The target is a YhcH/YjgK/YiaL family protein from Succinivibrionaceae, and the sequence used may be one domain of it. The site is a surface of strands and loops that mixes charged side chains with hydrophobic and aromatic ones. The binder is a helical miniprotein of 66 residues.

Target sequence: MFASNIALAKKYDYLAEKFTKAYDWLANNDVTKMEDGRYDICDGVFALVQRYTTMPFEKARFEAHNDYFDIQYIAEGEESFGVALRSDCEVEEEKLENDCIFFKAPKFYTPVNLKKGDFVVVPPEEVHQPRAAYQGKEMPVVKVVVKVAVK

Starting binder: QSPAEELFEELAREARVSEEDRPEVKARFLRAYEALDPQTLDDEPDARERMRRHIERVQESLAARR

Predicted complex (target, then binder):
């Protein structure tokens, strides 16, 4: 997330070129005209185009990844996106074959409300809750998740 | 046969995908399945509905091409 701890500020600076390519891809492609699926951007960087309807907050799970950053971008619709520091969260379930760990809903989290054109960046050290309805209004969303490998 | 392929067989039958369209519908289905988010992958009914809607979009695309 752009809002983070100063101790992490430079940790991932070596990824700067990969992030630039990811942002260029998002800026140069109208994903509302693209089919759901995976699109390769460069080595260790790929986009996942997704279409879904947002769900009630209590049904949307908190998750984190070990091997990738997420850049989660809303191309159409609205979504509420929770973020919490991973060290403050309790693991609920591990799906490591998918580079995913699910967490119990934390007591303290930061909601980031996303509309068309908005995005959030999530490092491995942060838990995120995608798919939640903004203001309880479930609606169709076109989303891109760009994965940026930490290695 | 993978879980994605098993799901395709069921959904293609339900949507009455023609034998002519089936190879393309299957390819586009499997590509979209690869992009499913982790919570959807872990929730079979959600994954099924997401992929059912995707087949509808693919069939609409093919009909518009004709």

Nothing here is measured: the structures are models, and every effect on binding is a computed judgment of the modelled interface.

At the start, the binder's second helix lies along target residues E35 to Y39. Its third helix reaches target M55, R61 and F102, and its fourth meets target D36, Y52 and R131.

## Step 1: A35F

A35F probably leaves the binder holding the target far less tightly. In helix 2, alanine rests against target G37 and L48, and its backbone hydrogen-bonds to target Q50. Phenylalanine meets target R38 and L48 but gives up G37 and the hydrogen bond, while neighboring binder residues lose contacts too. The ring seems too bulky for so close an approach, and alanine stays.

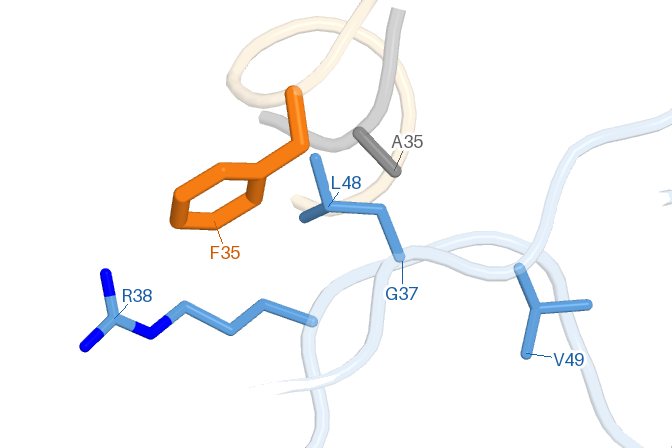
A35F beside target G37, R38, L48 and V49, with the old side chain gray, the new one orange and target residues blue. These views use one predicted model apiece and draw its polar contacts as dashes; the description keeps to bonds found in a majority of the models.

## Step 2: P38Q and D46N

The predicted affinity of the P38Q and D46N variant comes out about even with the working design. Proline in helix 3 sits against target E63, C100 and F102. Glutamine keeps the latter two, reaches target K95 and hydrogen-bonds to target N98. In helix 4, neutral asparagine gives up aspartate's salt bridge to target R131. Gains and losses may cancel, or both may be minor. Neither mutation is kept.

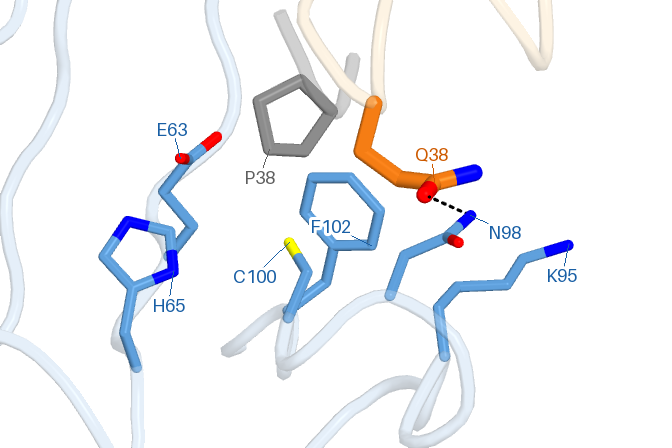
P38Q among target E63, K95, N98, C100 and F102.

## Step 3: Q39R

Under Q39R, predicted affinity goes down. The helix 3 glutamine lies against target M55 and R61 and hydrogen-bonds to the backbone of target K59 and R61. Arginine trades these for a salt bridge with target E63 and contact with target F102, bringing its positive charge near target R131. The new ion pair apparently cannot repay the lost hydrogen bonds and the repulsion. Glutamine stays.

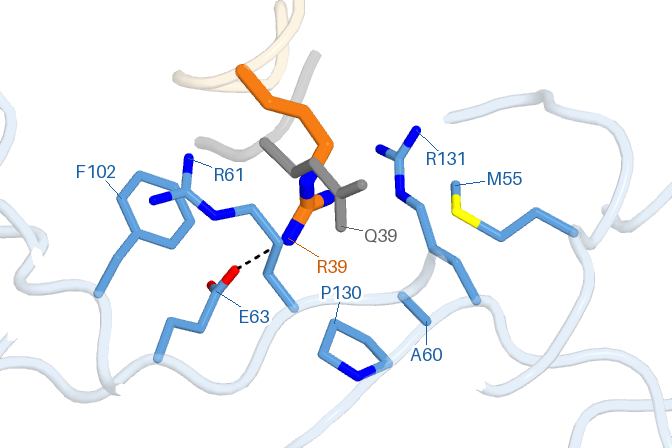
Q39R with target M55, R61, E63, F102 and R131.

## Step 4: E6R and A32G

Together, E6R and A32G probably tighten binding. Position 6, in helix 1, has no lasting target contact as either residue. In helix 2, A32 presses on target D36, whereas glycine only grazes target D36 and G37, and binder H54 now reaches D36. Removing the methyl group may let the helices settle, but the charge reversal could also contribute. Both mutations enter the working design.

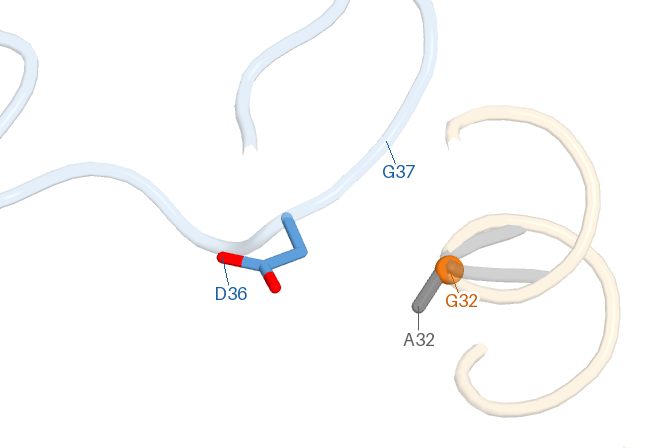
A32G next to target D36 and G37.

## Step 5: R57D

Set against the working design, the R57D variant comes out level in predicted affinity. The helix 4 arginine forms a salt bridge with target D36 but also lies against the like-charged target R51. Aspartate makes no stable contact. Losing an attraction and a repulsion together may explain the tie. Arginine stays.

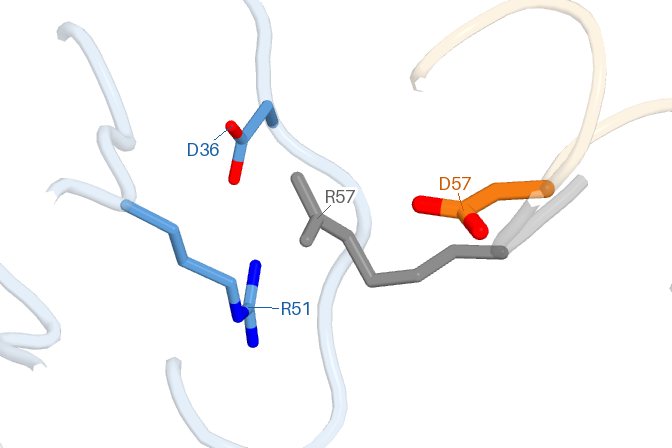
R57D near target D36 and R51.

## Step 6: L36T and D42H

With L36T and D42H, predicted affinity falls steeply, and the model cannot place the binder with confidence. Beforehand, the loop residue L36 only brushes target Q50, while D42 in helix 3 forms salt bridges with target R61 and K95. Histidine removes a negative charge well suited to those partners, a plausible cause, though the shorter, branched threonine could also disturb the loop. Both are discarded.

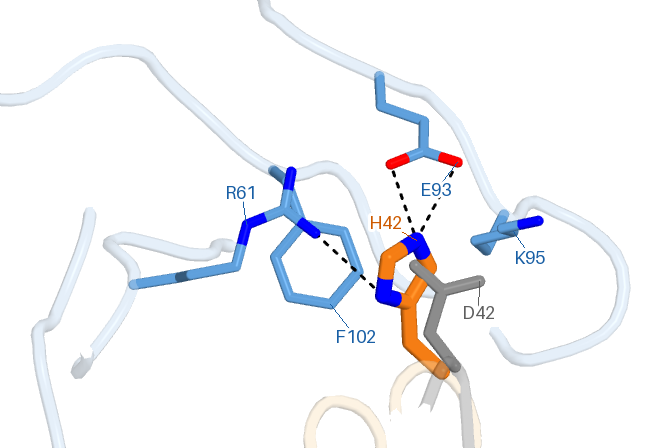
D42H with target R61, E93, K95 and F102.

## Step 7: P38G and R57Y

P38G with R57Y probably weakens binding greatly. Glycine gives up proline's packing on target E63, C100 and F102, leaving a backbone hydrogen bond to target N98. Tyrosine leaves target D36 and R51 for target E35, and the binder shifts. Glycine may loosen helix 3 as well as emptying its contact patch, but the tyrosine's share is unknown. Neither is kept.

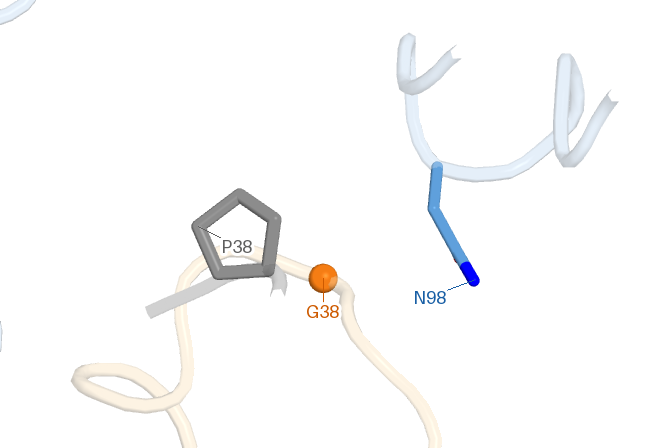
P38G near target N98, with the old binder laid onto the new pose.

## Step 8: R31K and L36A

The variant carrying R31K and L36A comes out far behind in predicted affinity. In helix 2, R31 hydrogen-bonds to the backbone of target R38 and lies against target Y39. Lysine keeps the charge but meets only target G37, suggesting that arginine's reach and flat guanidinium group matter. Alanine at 36 grazes target Q50 as leucine does, yet might support the binder's fold less well. Both are dropped.

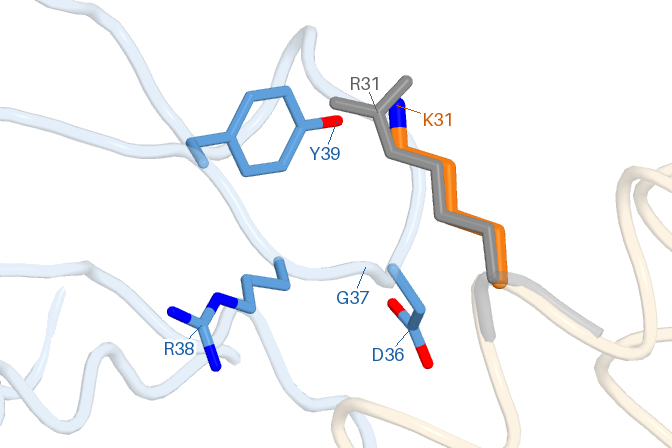
R31K beside target D36, G37, R38 and Y39.

## Step 9: R31T and Q39Y

Under R31T and Q39Y, computed affinity drops sharply. The short threonine only skims target D36, G37 and R38, losing arginine's hydrogen bond. Tyrosine still covers target M55 and R61 and adds target F102, but lacks glutamine's hydrogen bonds. Either mutation could be responsible, since each removes a link to the target backbone. The working design is unchanged.

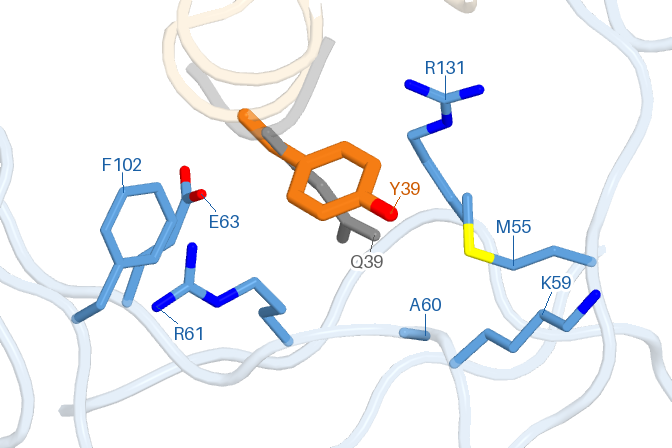
Q39Y among target M55, K59, R61, E63 and F102.

## Step 10: T40S

T40S probably makes the binder hold the target more tightly. Threonine in helix 3 hydrogen-bonds to target R131, whereas serine scarcely reaches it. Binder E34 also loses a salt bridge to target R38, though it still rests against that residue. These contacts do not explain the gain; perhaps the smaller side chain eases crowding. Serine joins the working design.

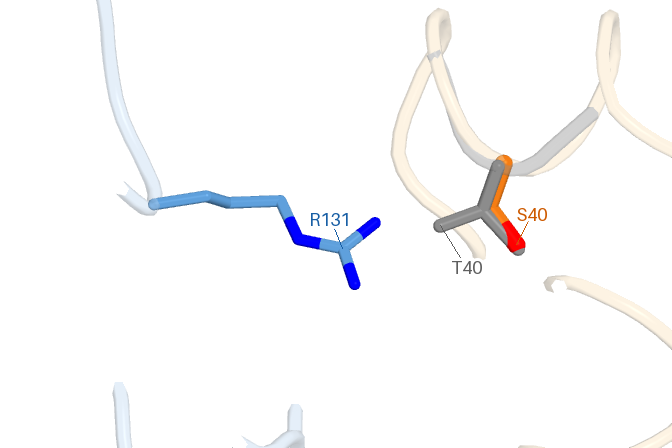
T40S next to target R131.

## Step 11: D37Y and R50Y

In predicted affinity, the D37Y and R50Y variant trails the working design by a wide margin. The loop aspartate forms a salt bridge with target R131, while tyrosine only brushes target E97 and N98. In helix 4, tyrosine keeps arginine's hydrogen bond to the target R51 backbone but exchanges target Y52 for D36 and Q50. The binder shifts, and its P38 leaves target E63 and C100. The lost salt bridge is a likely contributor, though untested alone. Neither mutation is kept.

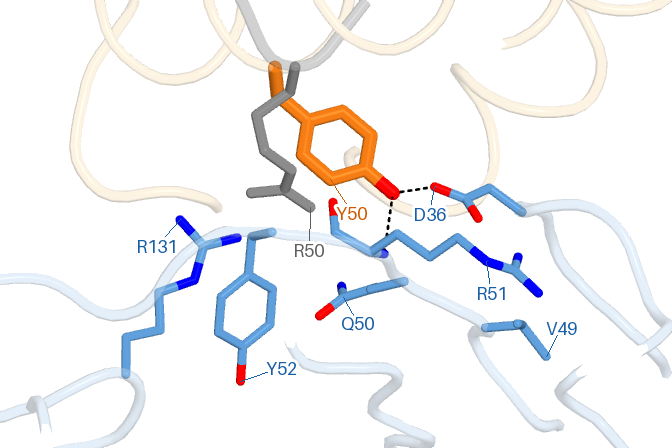
R50Y with target D36, Q50, R51, Y52 and R131.

## Step 12: E9D and S18T

With E9D and S18T, predicted affinity holds steady. Position 9 in helix 1 and position 18 in a loop make no persistent target contact before or after, which fits the indifference to these conservative swaps. Neither is carried forward.

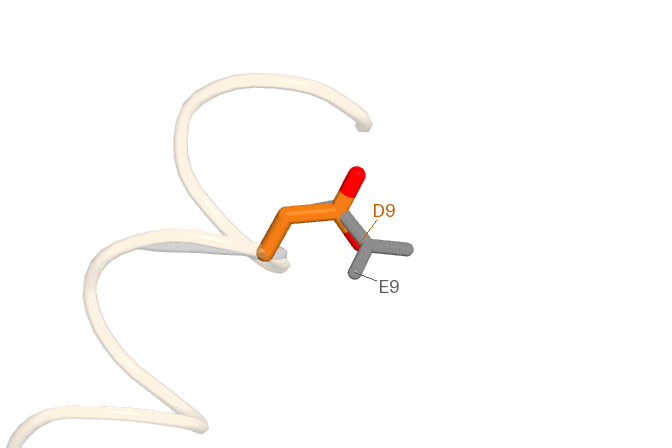
E9D, with no target residue close enough to be drawn.

## Step 13: A35E and R57Y

A35E with R57Y probably leaves binding far weaker, and no reliable pose emerges. Glutamate puts a longer, charged side chain where alanine fits against target G37 and L48, and tyrosine removes the salt bridge to target D36. Step 1 makes crowding at 35 plausible, but R57Y also appears in the step 7 loss and cannot be cleared. Both are discarded.

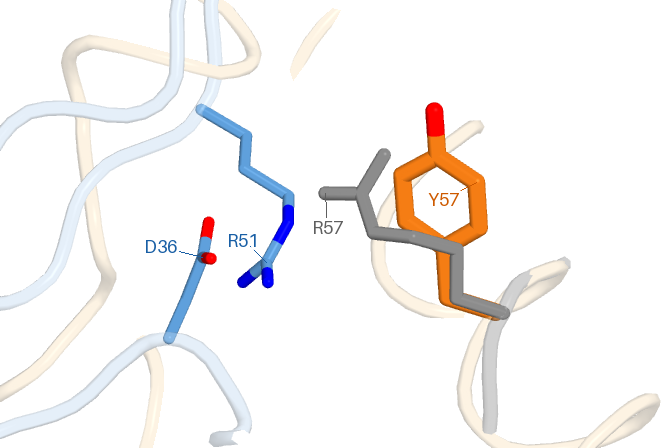
R57Y near target D36 and R51, with the variant laid onto the earlier design's pose.

## Step 14: S40Q

The predicted affinity of the S40Q variant comes out far below that of the working design. Glutamine presses on target R131, which serine only grazes, and binder E34 loses contact with target R38. Serine, threonine and glutamine rank in order of increasing size from best to worst, suggesting that space is limited here. Serine stays.

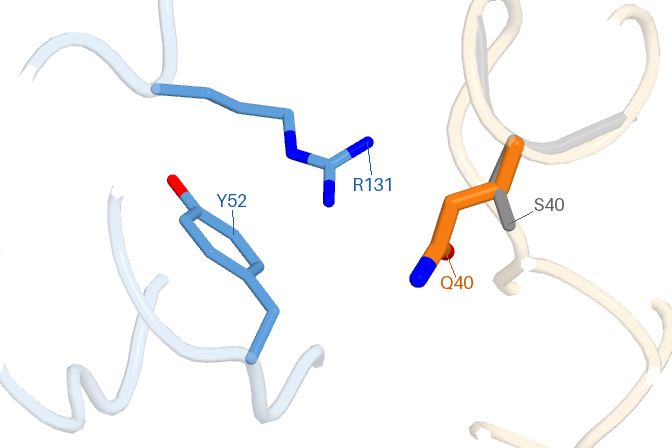
S40Q beside target Y52 and R131.

## Step 15: L41H

Under L41H, computed affinity is essentially unchanged. The helix 3 leucine just skims target N98, and histidine has no consistent contact, so the position seems peripheral. Leucine stays.

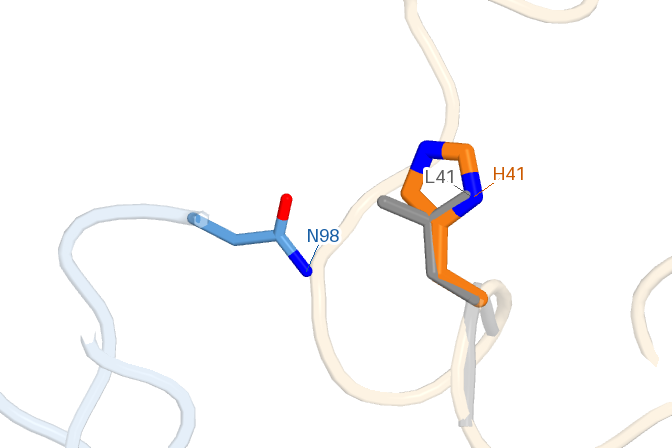
L41H near target N98.

## Step 16: E34G

E34G probably loosens binding greatly. Glutamate in helix 2 lies against target R38, whereas glycine makes no lasting contact and the binder adopts a different pose. Since step 10 tolerates losing the salt bridge, the likelier causes are lost packing or a helix made less stable by glycine. Glutamate stays.

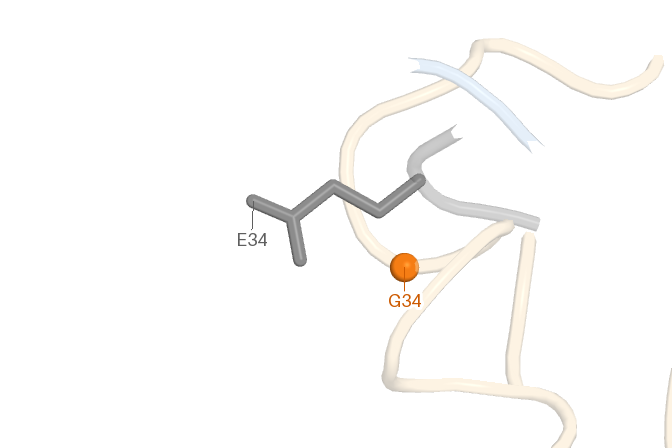
E34G, with the old binder laid onto the new pose and no target residue close enough to be drawn.

## The resulting design

The best design is the one from step 10, carrying E6R, A32G and T40S. It is predicted to bind far better than the start, and its interface is modelled with confidence.

Final binder: QSPAERLFEELAREARVSEEDRPEVKARFLRGYEALDPQSLDDEPDARERMRRHIERVQESLAARR

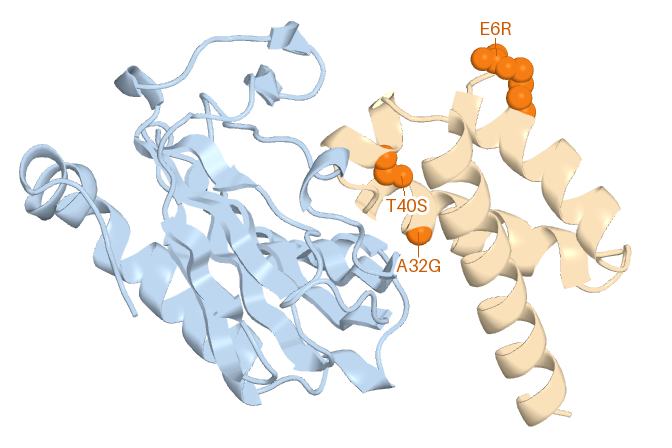
The final complex, with the target pale blue, the binder pale orange and side chains that differ from the start as orange spheres.

## What the target wants

The predictions favor small binder residues at close approaches: alanine at 35 against target G37 and L48, and serine at 40 beside target R131. Glycine at 32 also fits, though its benefit is inseparable from E6R. Single mutations support keeping E34 against target R38, and Q39 for its hydrogen bonds to the target K59 and R61 backbone.

Paired mutations suggest, less firmly, keeping acids at binder 37 and 42 to meet target R131, R61 and K95, along with arginine at 31 and 50 and leucine at 36. Binder 38 appears to need a side chain covering target C100 and F102, whether proline or glutamine. Binder 9, 18, 41 and 46 tolerate the swaps tried, and 57 accepts aspartate.

The predictions argue against bulk at binder 35 or 40, glycine at 34 and arginine at 39. They also give no support to tyrosine at 37, 39, 50 or 57, although each appears only alongside another mutation.